# Fitting a minibinder to an Enterococcus esterase

How does a small protein hold on to a surface that is partly greasy and partly polar? Exposed hydrocarbon needs close-fitting cover, while the charges and hydrogen-bonding groups around it need either partners or continued access to water. That was the problem at this largely helical site on an SGNH hydrolase-type esterase domain-containing protein from Enterococcus.

Target sequence: MDPTTILRYQKENQQKERAQIVFTGSSLMEQFPVEDWTNGTVLNRGWSGATSDAFLSVIDTLIFDLMPKQIVLNIGSNDFNQADYQLDHLLANYQQILNQIKQKLPESQVTFLAFYPVCESKMHDLAQTQPWLTDIIPYRTNAKIAEANVAIKSLMKQYDYQTIDVNFLLSDEKGHLKREWTSDGIHLYEKAYRILWEELKKTFHP

Starting minibinder, 81 residues: MKKFEKDILKVASEALKELGVKVDLLKVVDEKDEKKVEKIAKVLAPKELNIMKLFAEHYLKENGGKFDKKEFFKYLDEAFK

This is the structural model for those sequences.
């Protein structure tokens, strides 16, 4: 995770008084081209490579400096990649994020964007040419992702916050990310983001 | 505390020293010295301390845990332009 991204966001935030909608999380949010597609009505505060721990360390830059009315949250994908991953740790970090939002922005709407599945076969195919995939293949599994989605959806309901799950648009009949939507089995092509955006904009009305 | 975490704190302490803050973050963390933590907080906002730790971590990951002070400060200078 490149800390120069956080410096750029801090500089940009000083030039903004308030945001309406913020999309935040890791690379899957950072690569979502919402600023271009909404002429800046939706701001992107994704941080590629970030874990939920790293997200918390800079949460003021990613959320609170912008005082957003709506927050779309998808953080935890890099947590799955860790050999010492624990669902309870991810959930504790989500509680901290949501507690801080309730305290600092009690009028804001929060939506958890459910984690996307991965294309395990494409990750395996590309591991020989992309060694970083070899390091994460044992850990980043669709079973972990599904379990985390269920748990975080339940947590969002407890906070009276929302969840959106758009994975029916991305998945094959086995629940895996379709190969045509992804470059490496994890990250999405722009054409996949366009399909997701057509569905998501029905909720957010940017 | 793991060796990599100790190395992050050492590298971040070098960055703070260049900014005129003479503190050993590893010693502060190990001893849980509330007075030293309070002294750091009076000089740096928590955001600035966190960002320096993130730069130290990133540099060490990109360089296989090796630290070159001149190269690291060149990296910081470019990042803060």
């Amino acid at each position: 995770m490149d800390p120069t991204t956080i410096l750029r966001y801090q500089k940009e935030n000083q030039q903004k008084e308030r945001a309406q909608i913020v999309f935040t999380g890791s690379s899957l949010m950072e690569q979502f081209p919402v600023e271009d597609w909404t002429n800046g009505t939706v701001l992107n505060r994704g941080w590629s490579g970030a874990t939920s721990d790293a997200f918390l360390s800079v949460i003021d830059t990613l959320i609170f400096d912008l005082m957003p009315k709506q927050i779309v949250l998808n953080i935890g994908s890099n947590d799955f990649n860790q050999a010492d991953y624990q669902l309870d740790h991810l959930l504790a970090n989500y509680q901290q994020i949501l507690n801080q939002i309730k305290q600092k922005l009690p009028e804001s709407q929060v939506t958890f964007l459910a984690f996307y599945p991965v294309c395990e076969s494409k990750m395996h195919d590309l591991a020989q040419t992309q060694p970083w995939l070899t390091d994460i293949i044992p850990y980043r599994t669709n079973a972990k992702i599904a379990e985390a989605n269920v748990a975080i959806k339940s947590l969002m309901k407890q906070y009276d916050y929302q969840t959106i799950d758009v994975n029916f648009l991305l998945s094959d009949e086995k629940g895996h990310l379709k190969r045509e939507w992804t470059s490496d089995g994890i990250h999405l092509y722009e054409k996949a983001y366009r399909i997701l955006w057509e569905e998501l904009k029905k909720t957010f009305h940017p | 505390m793991k060796k990599f975490e100790k190395d992050i704190l050492k590298v971040a302490s070098e960055a703070l020293k260049e900014l005129g803050v003479k503190v050993d973050l590893l010693k502060v963390v190990d001893e849980k010295d509330e007075k030293k933590v309070e002294k750091i907080a009076k000089v740096l906002a928590p955001k600035e301390l966190n960002i320096m730790k993130l730069f130290a971590e990133h540099y060490l990951k990109e360089n296989g845990g090796k630290f070159d002070k001149k190269e690291f400060f060149k990296y910081l200078d470019e990042a803060f332009k």

Every structure and outcome here reflects a prediction model's view of the interface, with nothing measured in a lab.

At the start, the binder's third helix laid Ile51 against the target's Ile6, Leu54 against Trp47, and Phe55 across Pro3, Thr4 and Leu7. Binder His58 hydrogen-bonded to the backbone of target Met1, and binder Lys47 formed a salt bridge with target Asp65. Each candidate made one replacement in the best design so far, the incumbent.

## 1. Leu54His

The Leu54His change seemed to do little to predicted binding. Leucine had rested against the target's Trp47. Histidine kept that contact, reached target Ala54 and hydrogen-bonded to target Ser57. The cost of partly burying a polar ring may have offset those gains, and the starting design remained the incumbent.

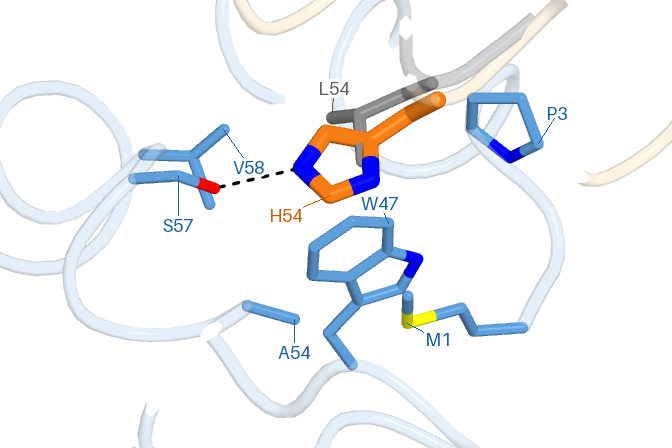
Leu54His near target Trp47, Ala54 and Ser57, with the old side chain gray, the new one orange and target residues blue. The close-ups each come from a single predicted structure, whose polar contacts are dashed; the text follows the consensus of the predictions, so the two can differ.

## 2. Glu48Asp

The Glu48Asp variant was predicted to engage the target far more strongly than the incumbent did. In this binder loop, glutamate had found no steady partner, whereas aspartate grazed the target's Gln10 and Thr61. Binder Lys47 also lost its contact with target Asp60. Such light contacts hardly explained so large a gain, though the shorter side chain may have steadied the loop. This candidate became the incumbent.

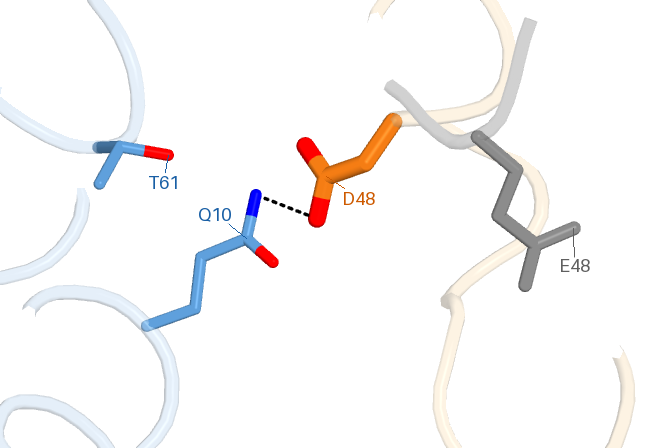
Glu48Asp beside target Gln10 and Thr61.

## 3. Leu16Phe

The predicted binding outlook for Leu16Phe was negative. Neither side chain, on the binder's first helix, made steady contact with the target, so the interface offered no explanation. The larger ring may have disturbed the binder's own packing. Leucine stayed.

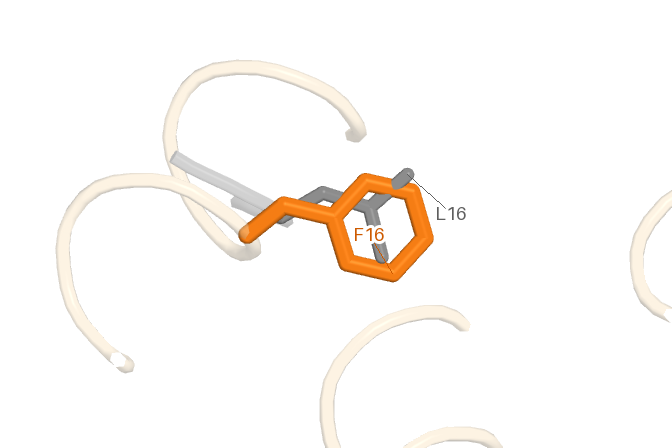
Leu16Phe, with no target residue close enough to draw.

## 4. Asp48Arg

The Asp48Arg variant was predicted to bind far less avidly than the incumbent. Aspartate's light touch on target Gln10 and Thr61 disappeared, and arginine found no steady substitute. Like glutamate, it was perhaps too long for this spot. Asp48 was kept.

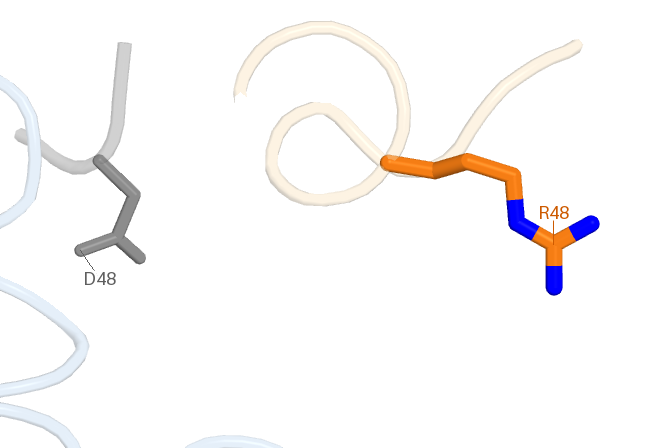
Asp48Arg, with the old binder laid onto the new pose and no target residue near enough to show.

## 5. Asp48Gly

In silico, Asp48Gly lowered affinity sharply. Where aspartate had brushed target Gln10 and Thr61, glycine left the model unable to place the binder with confidence. Shortening alone was apparently not enough: the loop seemed to need a compact side chain, and glycine may have made it too flexible. Aspartate stayed.

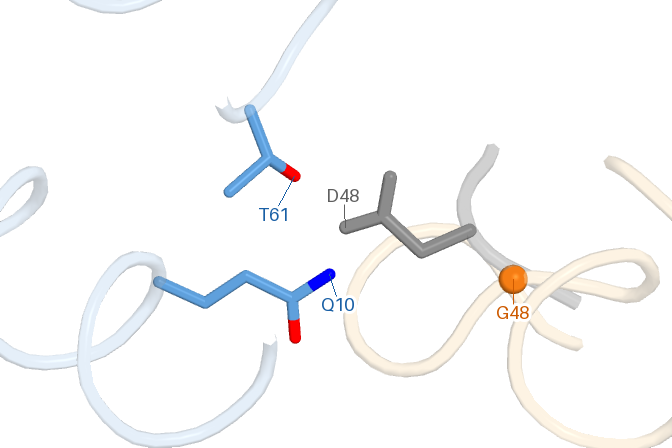
Asp48Gly alongside target Gln10 and Thr61.

## 6. His58Val

The His58Val change seemed to hurt predicted binding badly. On the third helix, histidine had both leaned on target Pro3 and hydrogen-bonded to the backbone of target Met1. Valine kept the proline contact, and binder Leu54 gained one too, but a hydrocarbon side chain cannot hydrogen-bond. Losing that bond plausibly contributed, and the replacement was dropped.

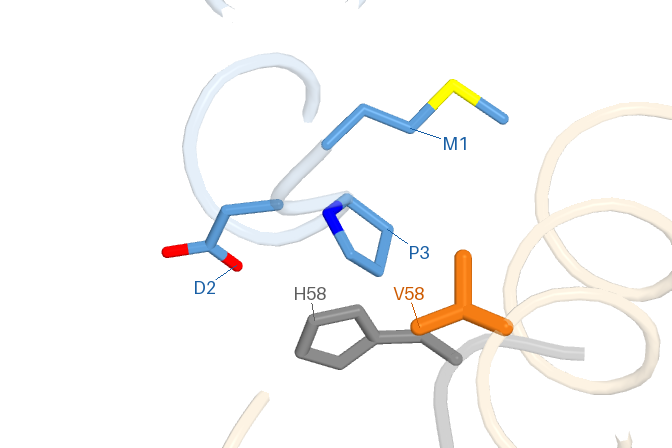
His58Val near target Met1, Asp2 and Pro3.

## 7. Phe55His

The Phe55His variant was predicted to engage the target far more weakly than the incumbent did. Phenylalanine had spanned target Pro3, Thr4 and Leu7, while histidine yielded no reliable bound arrangement. A smaller, more polar ring was probably poor cover for this mostly nonpolar patch. Phe55 remained.

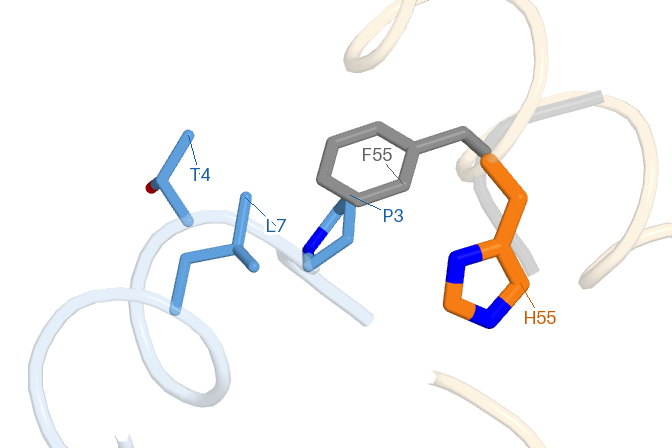
Phe55His at target Pro3, Thr4 and Leu7.

## 8. His58Glu

For His58Glu, the computed binding outlook was strongly negative. Like valine, glutamate held on to target Pro3 but lost the bond to the target's Met1 backbone. Two very different side chains sharing that loss suggested that histidine's ring shape and hydrogen bonding both suited this spot. It was retained.

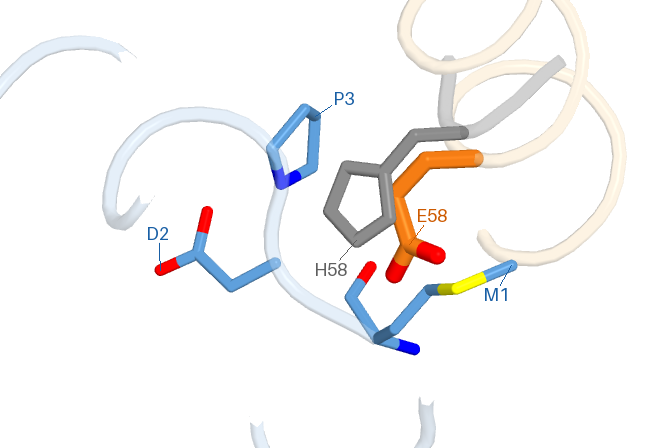
His58Glu next to target Met1, Asp2 and Pro3.

## 9. Leu54Phe

The Leu54Phe variant was expected to bind much less avidly than the incumbent. Leucine had sat against target Trp47, but with phenylalanine the model settled on no trustworthy complex. Since histidine had been tolerated, a ring as such was unlikely to be the problem, and the extra bulk was a better suspect. Leucine stayed.

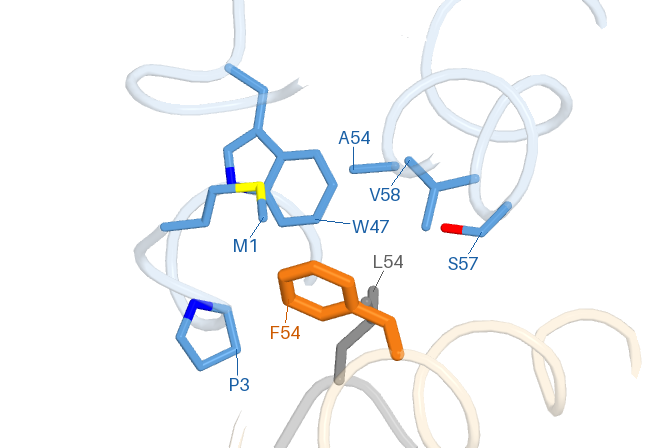
Leu54Phe among target Pro3, Trp47, Ala54 and Ser57.

## 10. Glu34Gln

In silico, Glu34Gln raised affinity for the target. This position on the binder's second helix had no steady target contact before or after, although binder Val43 now packed against target Lys11. Removing a negative charge may have shifted the helix subtly, but any such effect was indirect. The candidate became the incumbent, carrying Asp48 and Gln34.

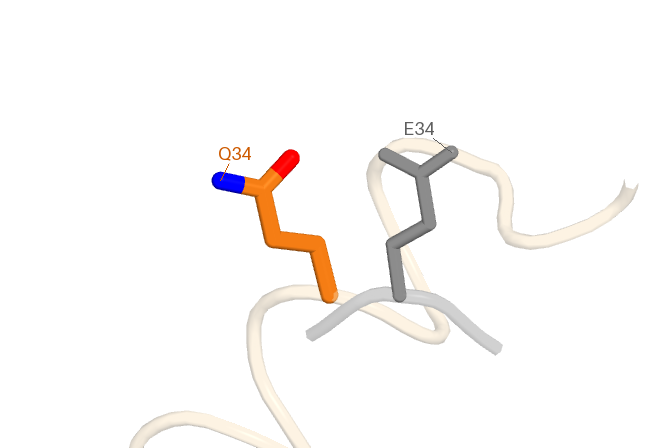
Glu34Gln, with no target residue within drawing range.

## 11. Tyr75Leu

The Tyr75Leu change appeared to do heavy damage to predicted binding. Tyrosine, on the fourth helix, had only skimmed target Pro3, yet leucine left no dependable docking. That faint contact could hardly account for the result, so the ring may also have braced the binder's helices. Tyr75 was kept.

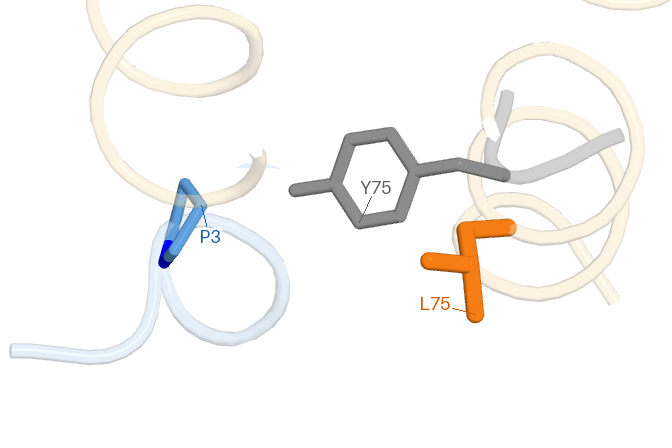
Tyr75Leu near target Pro3.

## 12. Leu54Ile

The Leu54Ile variant engaged the target less strongly than the incumbent did, according to the prediction. Isoleucine preserved the contact with target Trp47 and added target Pro3, so lost contacts were not the cause. Unlike leucine and histidine, it branches right beside the backbone, which may have suited this helix position less well. Leucine again stayed.

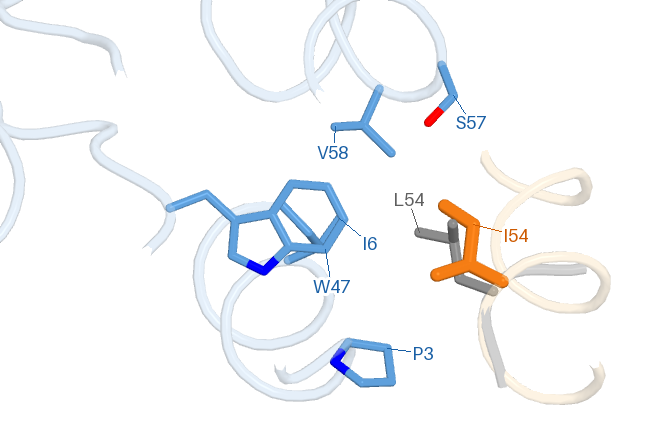
Leu54Ile near target Pro3, Ile6 and Trp47.

## 13. Phe80Glu

The modelled binding outlook for Phe80Glu was positive. Near the end of the fourth helix, phenylalanine had lain against target Leu7. Glutamate gave that up, and its backbone formed a hydrogen bond to target Lys11. An acidic residue may have sat more comfortably at this edge near a lysine, although no salt bridge appeared. The candidate became the incumbent.

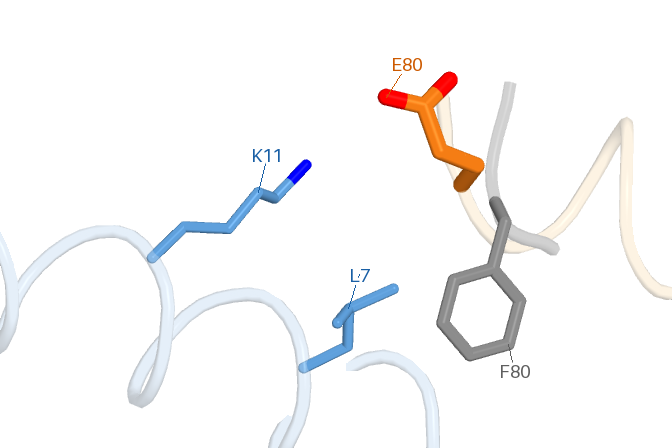
Phe80Glu beside target Leu7 and Lys11.

## 14. Leu16Phe

Made this time alongside Gln34 and Glu80, Leu16Phe was predicted to bind far less avidly than the incumbent. Position 16 still had no steady target contact, but the interface shifted. Binder Lys47 traded its salt bridge with target Asp65 for contact with Asp60, and binder Asp48 left target Gln10 and Asp65. Binder Val43 picked up target Leu7 and Gln10. The bulkier ring may have reshaped the binder from within, and it was again discarded.

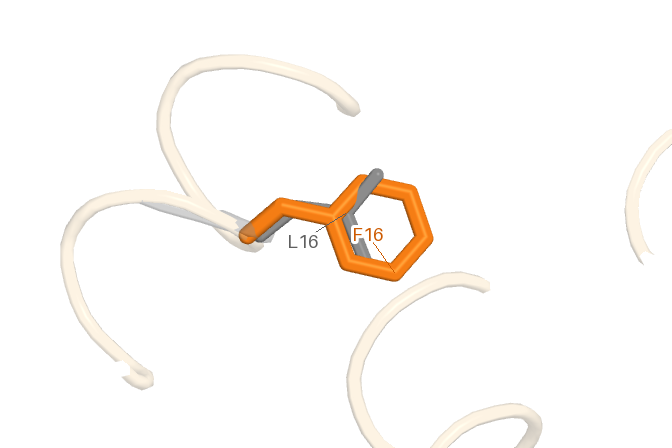
Leu16Phe, with the old binder overlaid on the new pose and no target residue close enough to appear.

## 15. Ala79Tyr

In silico, Ala79Tyr cut affinity steeply. Alanine, on the fourth helix, had lightly touched target Thr4 and Leu7. Tyrosine pressed on Thr4 but lost Leu7, suggesting too little room for a large ring. Ala79 stayed.

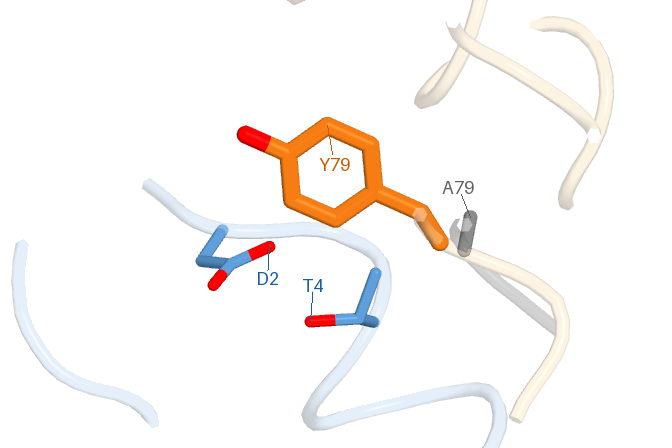
Ala79Tyr near target Asp2 and Thr4.

## 16. Ala15Thr

The Ala15Thr change seemed to leave predicted binding about where it was. Neither residue, on the first helix, had a steady target partner, and the slightly larger, polar side chain was apparently tolerated. The incumbent stood.

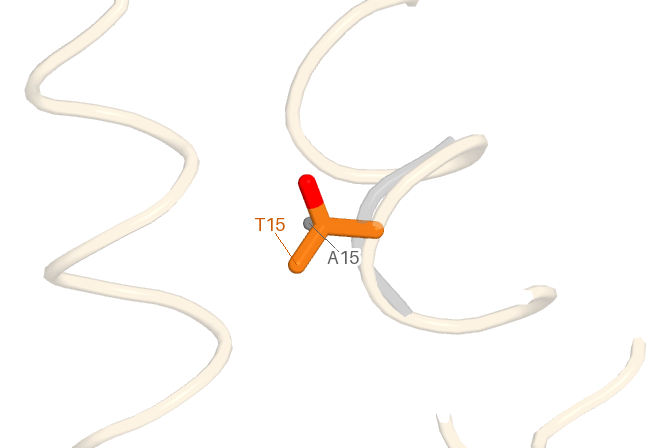
Ala15Thr, with no target residue near enough to draw.

## What this target wants

The best design combined Glu48Asp, Glu34Gln and Phe80Glu. It was predicted to bind far better than the starting design, with a confidently modelled interface.

Final sequence: MKKFEKDILKVASEALKELGVKVDLLKVVDEKDQKKVEKIAKVLAPKDLNIMKLFAEHYLKENGGKFDKKEFFKYLDEAEK

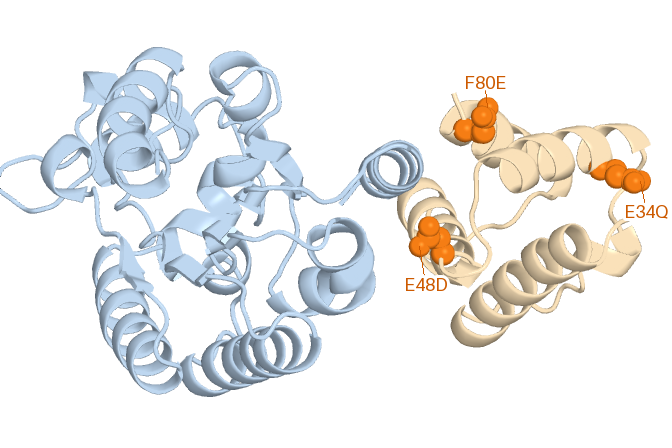
The final complex, with the target pale blue, the binder pale orange and side chains that differ from the start as orange spheres.

The predictions favored a closely fitted, nonpolar center on the binder's third helix: Phe55 over target Pro3, Thr4 and Leu7, and leucine or histidine at 54 against target Trp47. Binder Ile51, never varied, covered target Ile6 and Leu7. Histidine was preferred at 58, beside target Pro3, although its bond to Met1 was not among the final contacts.

Around that center, they favored a short aspartate at binder position 48 against target Gln10, even with the like-charged Asp65 nearby, and glutamate at 80 by target Lys11. Glutamine at 34 seemed to help indirectly. Two unvaried binder residues completed the rim: Lys47 paired with target Asp65, and Val43 touched target Lys11 while its backbone hydrogen-bonded to Gln14.

The predictions argued against large rings at binder positions 16, 54 and 79, isoleucine at 54, long side chains or glycine at 48, and giving up the rings of Phe55, His58 or Tyr75.